# Fitting an antibody Fv to a charged face of a Henriciella rhodanese-like protein

This site poses a problem of mixed charge. Arginines sit among aspartates and glutamates across helices and neighbouring loops, so a binder side chain that pairs with one charge can easily land beside a repelling one. The target is a rhodanese-like domain-containing protein from Henriciella, possibly a single domain of it, and the binder is an antibody Fv. All structures here are predicted, and every verdict on binding is computed from their interfaces, not measured.

Target sequence: MPVTKGDLMVRKAGGLLIDVRTPDEWRQTGVPVTAHTVSAEDPQFVQKVGELTGGDKSRRIALICRSDNRSAEARDTLMAAGFTNVTSINGGVTGPNGWIDADLPVRPYSN

Starting design: VH: QVQLVESGGGVVQPGRSLRLSCAASGFTLSNHAMHWIRQSPGKGLEWVAIIRFGSGATYYADSVKGRFTISRDNSKNTLYLQMNSLRAEDTAVYYCAKSASSAFMIGHGIDVWGQGTTVTVSS VL: DIQMTQSPSTLSTSVGDRVTITCRASQSISDDVAWYQQKPGKAPKLLIYKASSLQSGVPSRFSGSGSGTEFTLTISSLQPDDFATYYCQQDDSGYTFGQGTKLEIK

Predicted starting complex, target first:
């Protein structure tokens, strides 16, 4: 889905937006203001997403990475784990037609 | 042993269609993202299409979008590429290829390739 | 579209030498690079994924490094079996290959 639909889903439909990039990438660019941060490279990725949903695997989730492929792979990972309503955001945070290109807001990431 | 075997290549005229097949053995095809990748002397290696596991989502290179369709038949453990409106620039060796990535492994590259099938588009 | 540019296009060197092949991405792609070896008449073979992770069964003389826009494949001590063409590939957005580097052993 486009970044603008992903933003609208969170703001209007109560979905979760998850930035699946690495912590270094979060520090470099900031994070979509509405996103939770769970790296797809974290061995506990599926567990941490499950915690965000309160164990509700039907919760609407959109995943965003730098551009396209990592969030598509992370969607497949969650769907294999039984999540039923997962979408991948096209363009990512910094890719062409991505979150920043669409002038959508980011927040600083600090650990 | 994990193996991919392509078939269905041949010589065809521009504007015609071909369907490539890829028989997989030693693994369940639907548990991995599967690719078609082609190689020609003029363009080298060019990714063509992917069908993903889980979602089943399909993605295409701009050069083939609207003309080619990737699909799979899980009961036959077989991947397909339907190629319509063929052009001379589609002439290549076509590889079927398996992603190493899985439910617990992201970004692990394309680890198993077939030997390829040759498609020649000429008058 | 992310373009991948390899250098050199052809490299002639001797058995035992250290070889470095470079790949530049047209935009930052983190560590989303794989390296492949292809011998004449054969399909490509995966060597490295995620810029630096060695694929199982690949000799330890192969290594990869880099992130962002600059990536390298290194062969620490060239063997006769390493005569081949080498390709980088980005897998950040789409799956773009570099044009290849042909390694010729003197």
């Amino acid at each position: 889905m486009p970044v603008t639909k992903g933003d609208l889903m969170v703001r209007k439909a109560g979905g979760l937006l998850i930035d699946v990039r690495t912590p270094d990438e979060w520090r470099q660019t900031g994070v979509p203001v509405t996103a939770h941060t769970v790296s797809a490279e974290d061995p506990q990725f599926v567990q941490k997403v499950g915690e965000l949903t309160g164990g509700d695997k039907s919760r609407r989730i959109a995943l965003i990475c730098r551009s396209d492929n990592r969030s598509a792979e992370a969607r497949d990972t969650l769907m294999a784990a039984g999540f039923t309503n997962v979408t991948s955001i096209n363009g990512g945070v910094t890719g062409p037609n991505g979150w920043i290109d669409a002038d959508l807001p980011v927040r600083p990431y600090s650990n | 042993q994990v193996q991919l075997v392509e078939s269905g290549g041949g010589v065809v005229q521009p504007g015609r269609s071909l369907r490539l097949s890829c028989a997989a053995s030693g693994f369940t095809l639907s548990n991995h993202a599967m690719h078609w990748i082609r190689q020609s002397p003029g363009k080298g290696l060019e990714w063509v299409a992917i069908i993903r596991f889980g979602s089943g989502a399909t993605y295409y290179a701009d050069s083939v979008k609207g003309r080619f369709t990737i699909s799979r038949d899980n009961s036959k453990n077989t991947l397909y590429l339907q190629m319509n409106s063929l052009r001379a620039e589609d002439t290549a060796v076509y590889y079927c290829a398996k992603s190493a990535s899985s439910a617990f492994m992201i970004g692990h590259g394309i680890d198993v390739w077939g030997q390829g099938t040759t498609v020649t588009v000429s008058s | 579209d992310i373009q991948m540019t390899q250098s050199p296009s052809t490299l002639s060197t001797s058995v035992g030498d250290r070889v470095t092949i470079t790949c530049r991405a047209s935009q930052s792609i983190s560590d989303d690079v794989a390296w492949y070896q292809q011998k004449p008449g054969k399909a490509p073979k995966l060597l490295i994924y995620k810029a630096s992770s060695l694929q199982s069964g690949v000799p330890s003389r192969f290594s990869g490094s880099g992130s962002g826009t600059e990536f390298t494949l290194t062969i620490s001590s060239l063997q006769p079996d390493d005569f081949a063409t080498y390709y980088c590939q980005q897998d950040d957005s789409g799956y773009t290959f570099g044009q290849g580097t042909k390694l010729e052993i003197k």

Numbering runs sequentially along each chain and follows no antibody scheme. Binder residues are marked VH or VL, and unmarked residues belong to the target. At the start, CDR-H2 meets the helix bearing Arg75 and Asp76, CDR-H3 reaches Glu73, and CDR-L3 follows the stretch from Arg66 to Asn69, with CDR-L1 alongside. Each design is built on the best design so far and compared with it.

## Design 1

VH Phe53 to Gly removes a CDR-H2 ring that rests against Asp76. The change is predicted to impair binding and is dropped.

Glycine hardly reaches Asp76, and nearby VH Ser55 loses its hydrogen bonds to that residue and its packing on Arg75. The ring probably both covers the helix and steadies the loop.

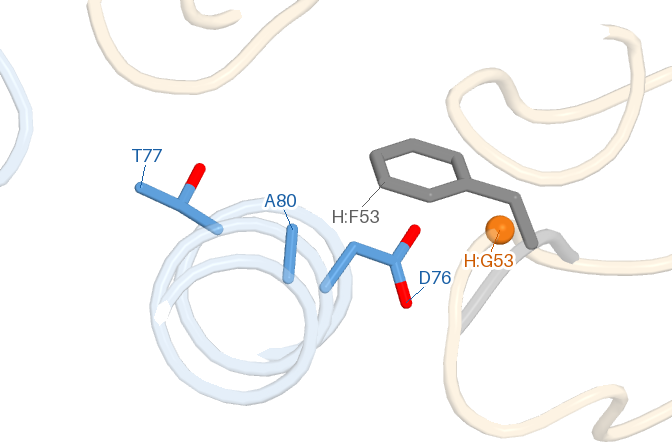
VH Phe53 to Gly beside Asp76, Thr77 and Ala80, with the old side chain gray, the new residue orange and target residues blue. Here and below, any dashes link polar atoms that lie close in one sampled model; the text goes by what most predictions agree on, which may be fewer bonds.

## Design 2

VH Gly54 to Asn is paired with VL Ser93 to Val. The glycine only grazes Asp76 and Met79, while the serine packs against Asp68 and hydrogen-bonds to it. By the model, this design is far less likely to bind, and neither change is kept.

No reliable pose emerges. Valine cannot supply the serine's side-chain hydrogen bond, but the damage could come from either change.

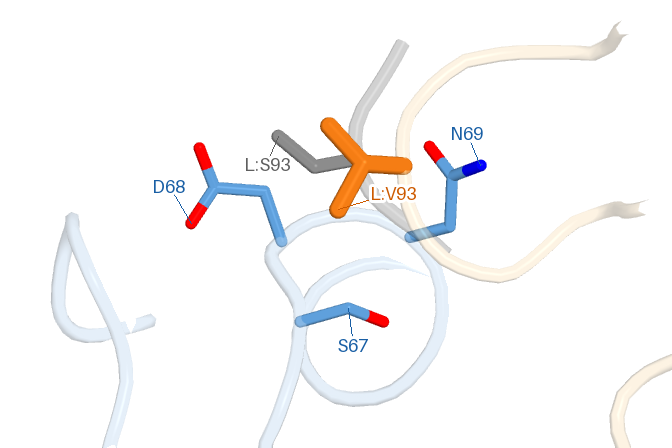
VL Ser93 to Val, near Ser67, Asp68 and Asn69.

## Design 3

The changes are VH Ser55 to Leu and VL Ser30 to Asp. VH Ser55 hydrogen-bonds to Arg75 and Asp76 and packs on Arg75 and Met79, whereas VL Ser30 lightly brushes Glu25 and Arg70. Together they are predicted to impair binding, so the starting design stands.

The leucine retains only the Met79 contact. The aspartate gains a salt bridge to Arg66 but sits close to negative Glu25, and VL Ser28 loses its backbone hydrogen bond to Arg66. Lost hydrogen bonds and repulsion plausibly outweigh the new pairing.

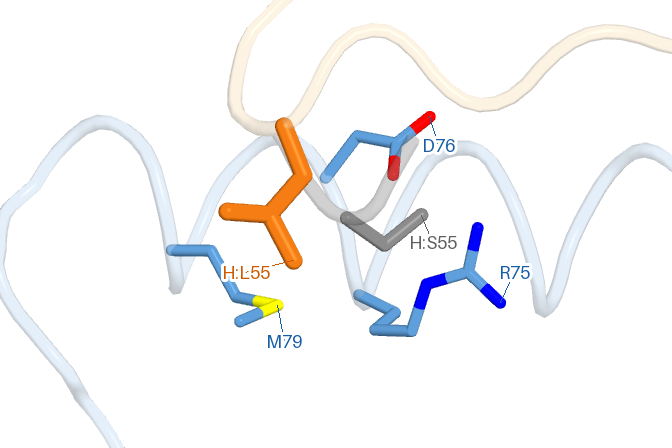
VH Ser55 to Leu, with Arg75, Asp76 and Met79.

## Design 4

CDR-L3 takes VL Asp92 to Ile and VL Gly94 to Asp. The original aspartate forms a salt bridge with Arg66 and hydrogen bonds with Ser67 and the Asn69 backbone. The glycine makes a backbone hydrogen bond with Asn69. The pair is predicted to impair binding severely and is discarded.

The model cannot place this variant with confidence. Removing a well-connected carboxylate and adding a side chain at the glycine could each disturb the close fit of the two loops.

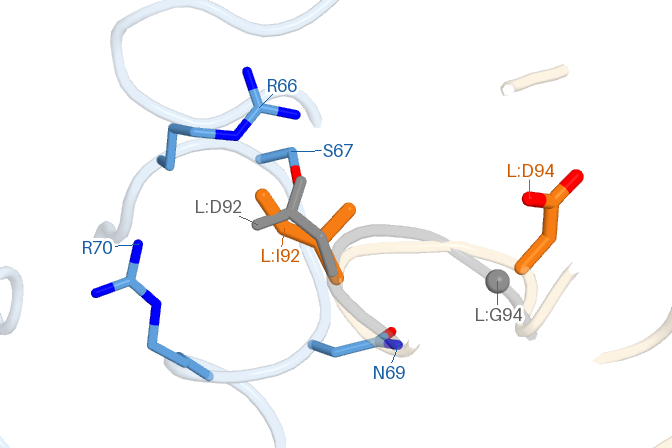
VL Asp92 to Ile and VL Gly94 to Asp, laid onto the earlier design's pose beside Arg66, Ser67, Asn69 and Arg70.

## Design 5

VH Gly54 to Val adds a branched side chain where the glycine skims Asp76 and Met79. Predicted binding is essentially unchanged, and the glycine stays.

Valine packs against Asp76, Met79 and Ala80, while VH Ser55 loses its packing on Arg75 and VH Ile106 its packing on Ala40. There appears to be room here, with gains and losses roughly cancelling.

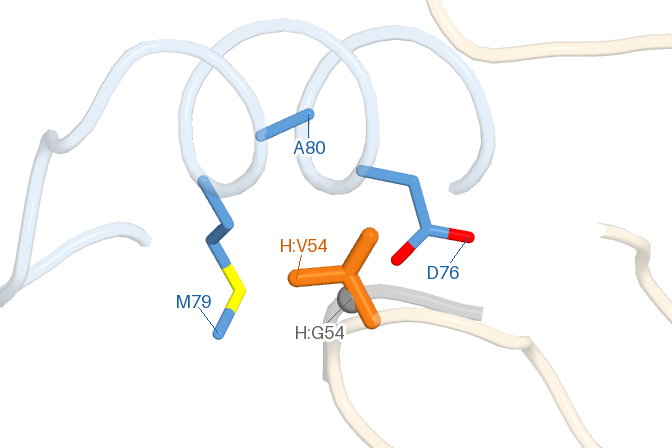
VH Gly54 to Val, facing Asp76, Met79 and Ala80.

## Design 6

This design combines VH Phe53 to His with VL Ser93 to His, replacing the ring on Asp76 and the hydrogen-bond partner of Asp68. It is less likely to bind, by the model, and is set aside.

With no dependable pose, contacts cannot explain the result. Histidine is more polar than phenylalanine and bulkier than serine, and either difference might matter.

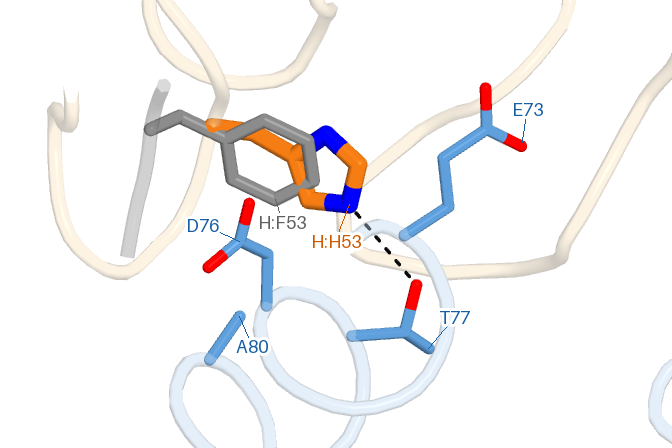
VH Phe53 to His, among Glu73, Asp76, Thr77 and Ala80.

## Design 7

VH Arg52 to Lys accompanies VL Ser93 to Asp. The arginine packs on Ala72 and Asp76 and forms a salt bridge with the latter, despite lying near positive Arg75. The serine hydrogen-bonds to Asp68. The model makes this design much less likely to bind, and both changes are abandoned.

Its pose is uncertain. Lysine keeps the charge but lacks arginine's flat, multiply hydrogen-bonding tip, and the new aspartate would face another acid in Asp68. Both are possible causes.

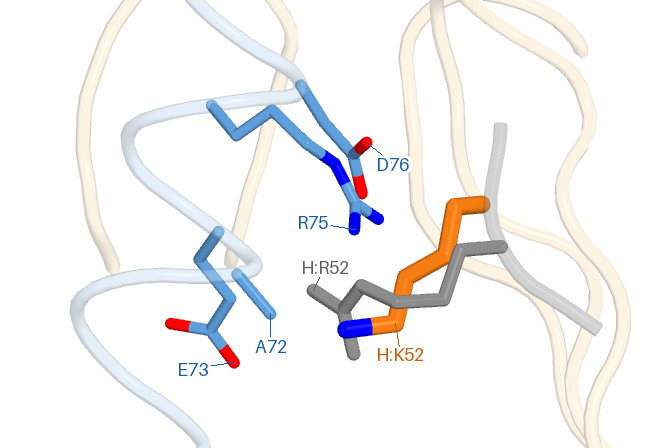
VH Arg52 to Lys, with Ala72, Glu73, Arg75 and Asp76.

## Design 8

Here the changes are VH Ser55 to Met and VH Ala103 to Gln. The serine links Arg75 and Asp76, and the CDR-H3 alanine makes a backbone hydrogen bond with Thr77. A large impairment of binding is predicted, so neither carries forward.

No convincing complex results. Methionine, like leucine earlier, lacks the serine hydroxyl, though crowding by the glutamine could also contribute.

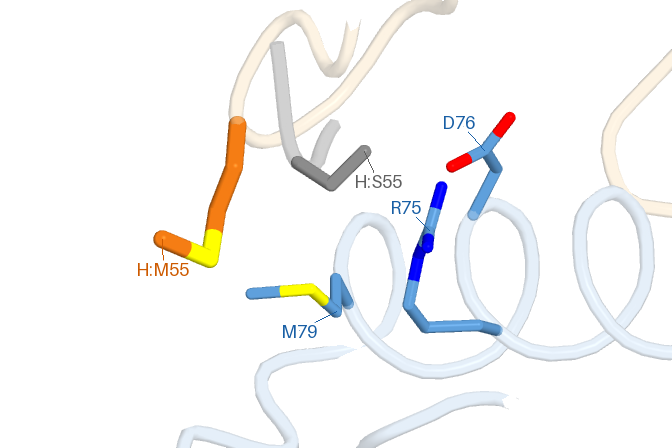
VH Ser55 to Met, next to Arg75, Asp76 and Met79.

## Design 9

VH Ala103 to Thr comes with VL Asp92 to Leu. The alanine's backbone meets Thr77, and the aspartate engages Arg66, Ser67 and Asn69. This combination is predicted to impair binding and is not retained.

Threonine packs on Ala80 but loses the Thr77 bond. Leucine lies against Arg66 and Ser67 and keeps a backbone hydrogen bond to Ser67, but gives up the salt bridge and other hydrogen bonds. VH Ser55 also loses several contacts. New salt bridges from VL Asp32 to Arg66 and VL Lys50 to Glu41 apparently fail to compensate.

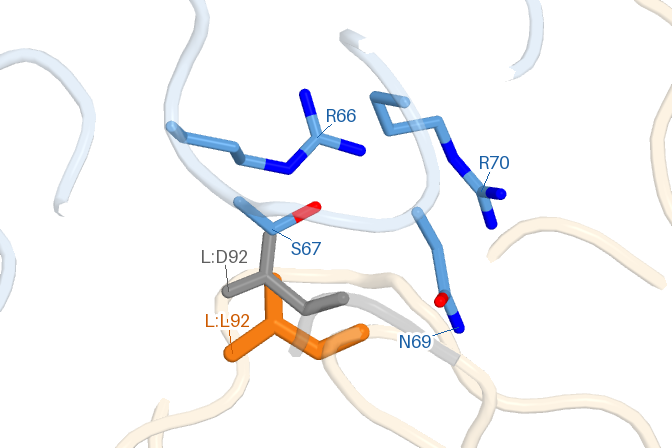
VL Asp92 to Leu, alongside Arg66, Ser67, Asn69 and Arg70.

## Design 10

CDR-L1 takes VL Ser28 to Asp and VL Asp32 to Gln. The serine makes a backbone hydrogen bond with Arg66, and the aspartate forms a salt bridge with Arg70. By the model, the result is far more likely to bind. It becomes the best design so far, with both changes carried forward.

VL Asp28 keeps the backbone bond and adds a salt bridge to Arg66, while VL Gln32 packs on Arg70. VL Lys50 pairs with Glu41, although VH Ile106 and VH Gly107 lose contact with Glu73. Moving a negative charge along the loop may suit this surface better, but neither change is tested alone.

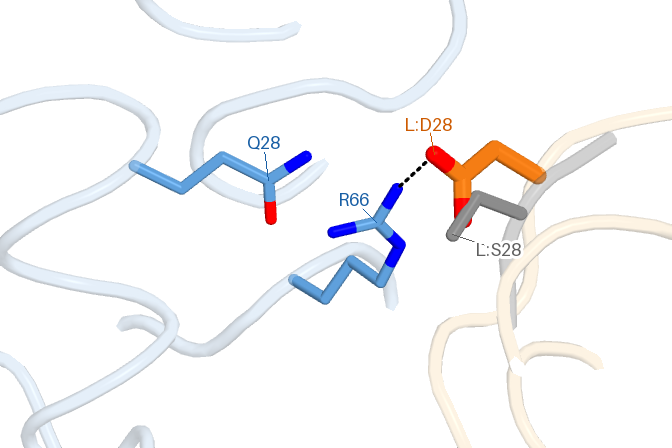
VL Ser28 to Asp, with the target's Gln28 and Arg66.

## Design 11

VH Ala57 to Val is combined with VL Gln32 to Phe. The alanine is at the fringe of Arg75, and the glutamine rests on Arg70. These changes are predicted to impair binding greatly, and design 10 stays in place.

Phenylalanine still packs on Arg70, valine only brushes Arg75 and Asp76, and VH Ser55 loses its backbone hydrogen bond to Asp76. Such modest differences do not account well for so large a decline.

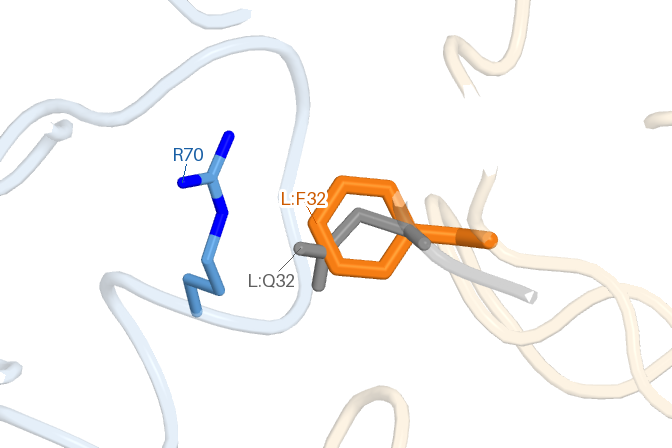
VL Gln32 to Phe, against Arg70.

## Design 12

VH Arg52 to Asn and VL Ser93 to Arg replace the salt-bridge partner of Asp76 and the hydrogen-bond partner of Asp68. The model finds the design much less likely to bind, and it goes no further.

The new arginine forms a salt bridge with Asp68. The asparagine merely packs on Asp76, without the salt bridge or the Ala72 contact. VH Ser55 loses hydrogen bonds to Arg75 and Asp76, though VH Tyr59 gains one to Arg75. A loosened CDR-H2 is the likelier cause, but it is not isolated.

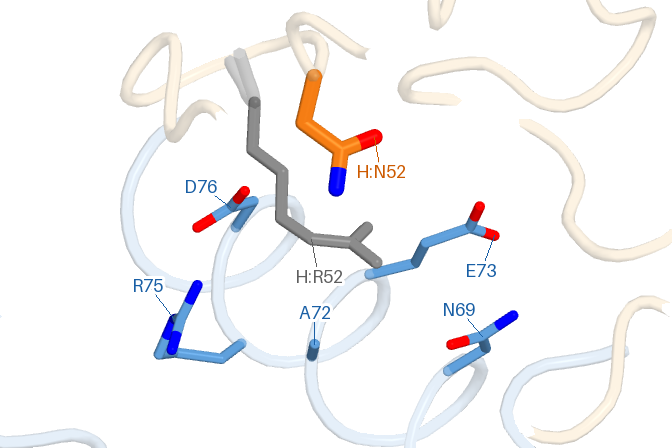
VH Arg52 to Asn, near Asn69, Ala72, Glu73, Arg75 and Asp76.

## Design 13

VL Ser93 to Lys alters only the residue that packs on Asp68 and hydrogen-bonds to it. By the model, binding is about as likely as before, so serine remains.

Lysine keeps the packing and exchanges the hydrogen bond for a salt bridge, seemingly an even trade. That a long cation is tolerated here adds to the suspicion that VH Arg52 to Asn drives the loss in design 12.

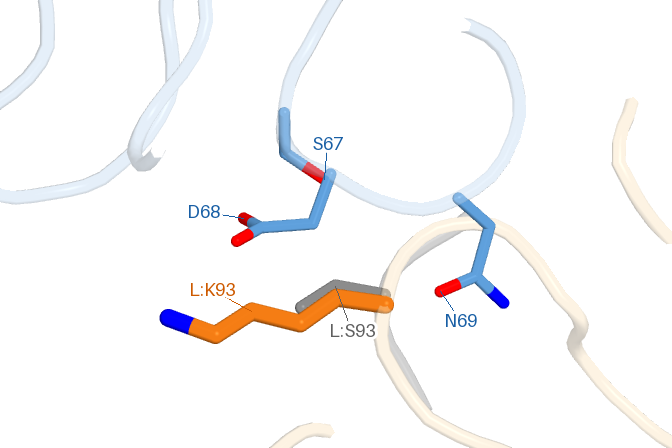
VL Ser93 to Lys, beside Ser67, Asp68 and Asn69.

## Design 14

The changes are VH Arg52 to Val and VL Ser30 to Ala. The arginine contacts Ala72 and Asp76, and the serine now lies against Arg66. Binding is predicted to be heavily impaired, and both are rejected.

The model settles on no trustworthy pose. Valine cannot form the Asp76 salt bridge, and all three designs replacing VH Arg52 fare much worse, although each carries a second change.

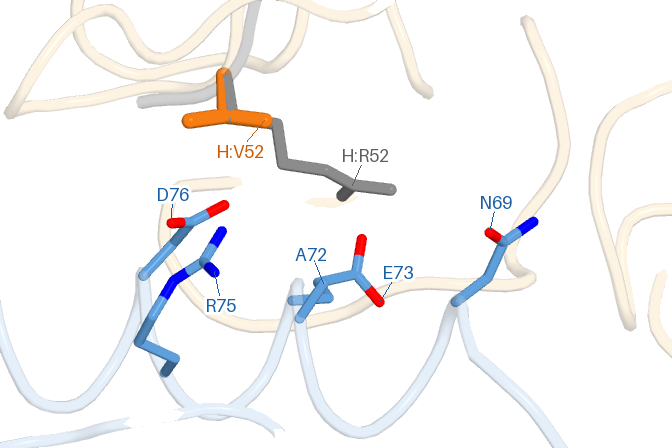
VH Arg52 to Val, laid onto the earlier design's pose near Asn69, Ala72, Glu73, Arg75 and Asp76.

## Design 15

VH Gly56 to Ser joins VH His108 to Tyr. The glycine has no consistent target contact, and the histidine just reaches Glu41. The pair is predicted to improve binding, and both changes enter the best design so far.

The serine still has no stable contact, and the tyrosine only grazes Glu41. Elsewhere, VH Phe53 gains packing on Glu73, and VL Asp31 no longer sits close to the like charge of Glu41. Direct contacts do not explain the gain, which may come from small shifts in the loops.

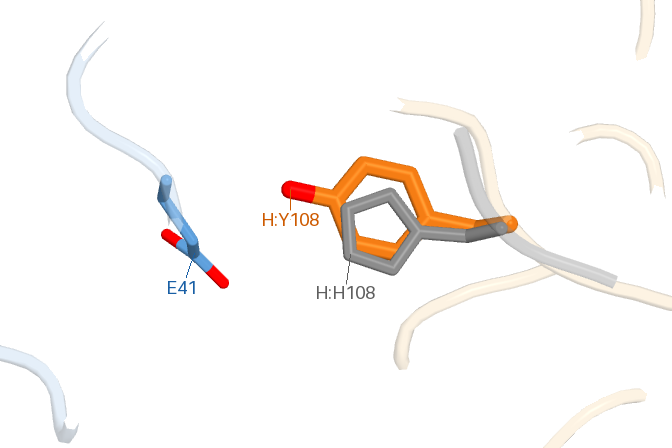
VH His108 to Tyr, near Glu41.

## Design 16

VL Ser30 to Tyr enlarges a residue that now hydrogen-bonds to Glu25 and packs on Arg66. This design is more likely to bind, by the model, and the change is kept.

Tyrosine hydrogen-bonds to Asp24 and packs against Asp24, Glu25 and Arg66. Its neutral ring probably suits this patch because it covers residues of both charges while its hydroxyl reaches an acid. The aspartate in design 3 instead brings a like charge to Glu25.

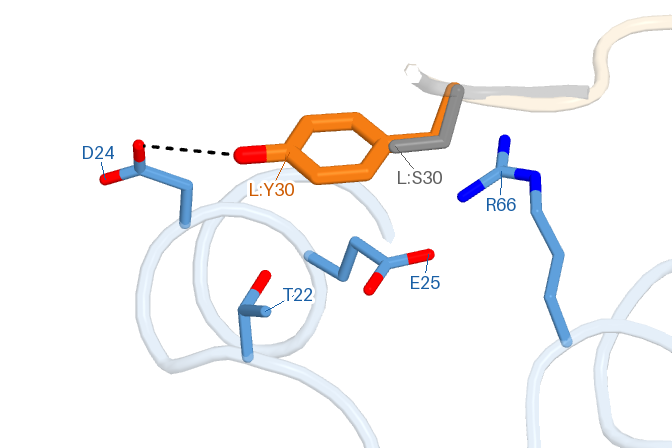
VL Ser30 to Tyr, with Thr22, Asp24, Glu25 and Arg66.

## What this target wants from a binder

Design 16 is the best overall. It has a confidently modelled interface and is predicted to be far more likely to bind than the start. It carries VH Gly56 to Ser, VH His108 to Tyr, VL Ser28 to Asp, VL Ser30 to Tyr and VL Asp32 to Gln.

Final design: VH: QVQLVESGGGVVQPGRSLRLSCAASGFTLSNHAMHWIRQSPGKGLEWVAIIRFGSSATYYADSVKGRFTISRDNSKNTLYLQMNSLRAEDTAVYYCAKSASSAFMIGYGIDVWGQGTTVTVSS VL: DIQMTQSPSTLSTSVGDRVTITCRASQDIYDQVAWYQQKPGKAPKLLIYKASSLQSGVPSRFSGSGSGTEFTLTISSLQPDDFATYYCQQDDSGYTFGQGTKLEIK

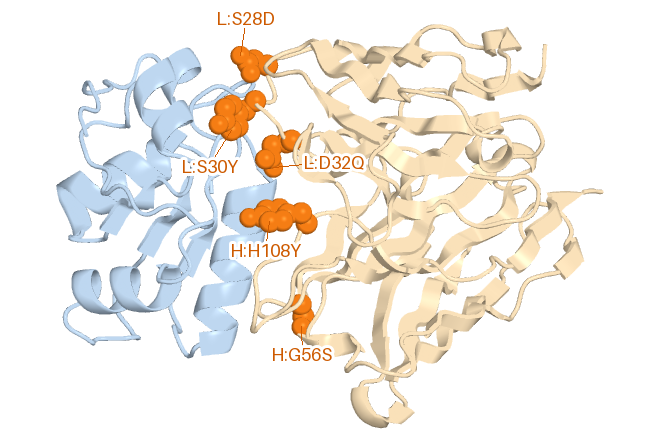
The whole final complex, with the target pale blue, the binder pale orange and side chains that differ from the start as orange spheres.

On the helix around Asp76, the predictions favor keeping the CDR-H2 trio. VH Arg52 supplies the salt bridge, VH Phe53 covers Glu73, Asp76 and Thr77, and small, polar VH Ser55 hydrogen-bonds to Arg75 and Asp76. CDR-H3 supports them, with VH Ser101 bonding to Glu73 and VH Ile106 packing on Glu41, which also pairs with VL Lys50.

Around Arg66 and Arg70, they favor carefully placed acids with neutral neighbours. In the final model, VL Asp28 pairs with Arg66 and hydrogen-bonds to the target's Gln28. VL Asp92 pairs with Arg70 and hydrogen-bonds along Ser67 to Asn69, where the backbones of VL Asp91 and VL Gly94 also bond to Asn69. VL Gln32 rests on Arg70, and VL Tyr30 spans Asp24, Glu25 and Arg66. Opposite Asp68, serine and lysine serve about equally at VL 93.

The predictions disfavor stripping the ring from VH Phe53. Less certainly, since these changes come in pairs, they argue against replacing VH Arg52, putting hydrophobic side chains at VH 55, VL 32 or VL 92, and placing acids beside Glu25 or Asp68. An added salt bridge or extra packing does not by itself improve predicted binding, especially when existing hydrogen bonds are lost in exchange.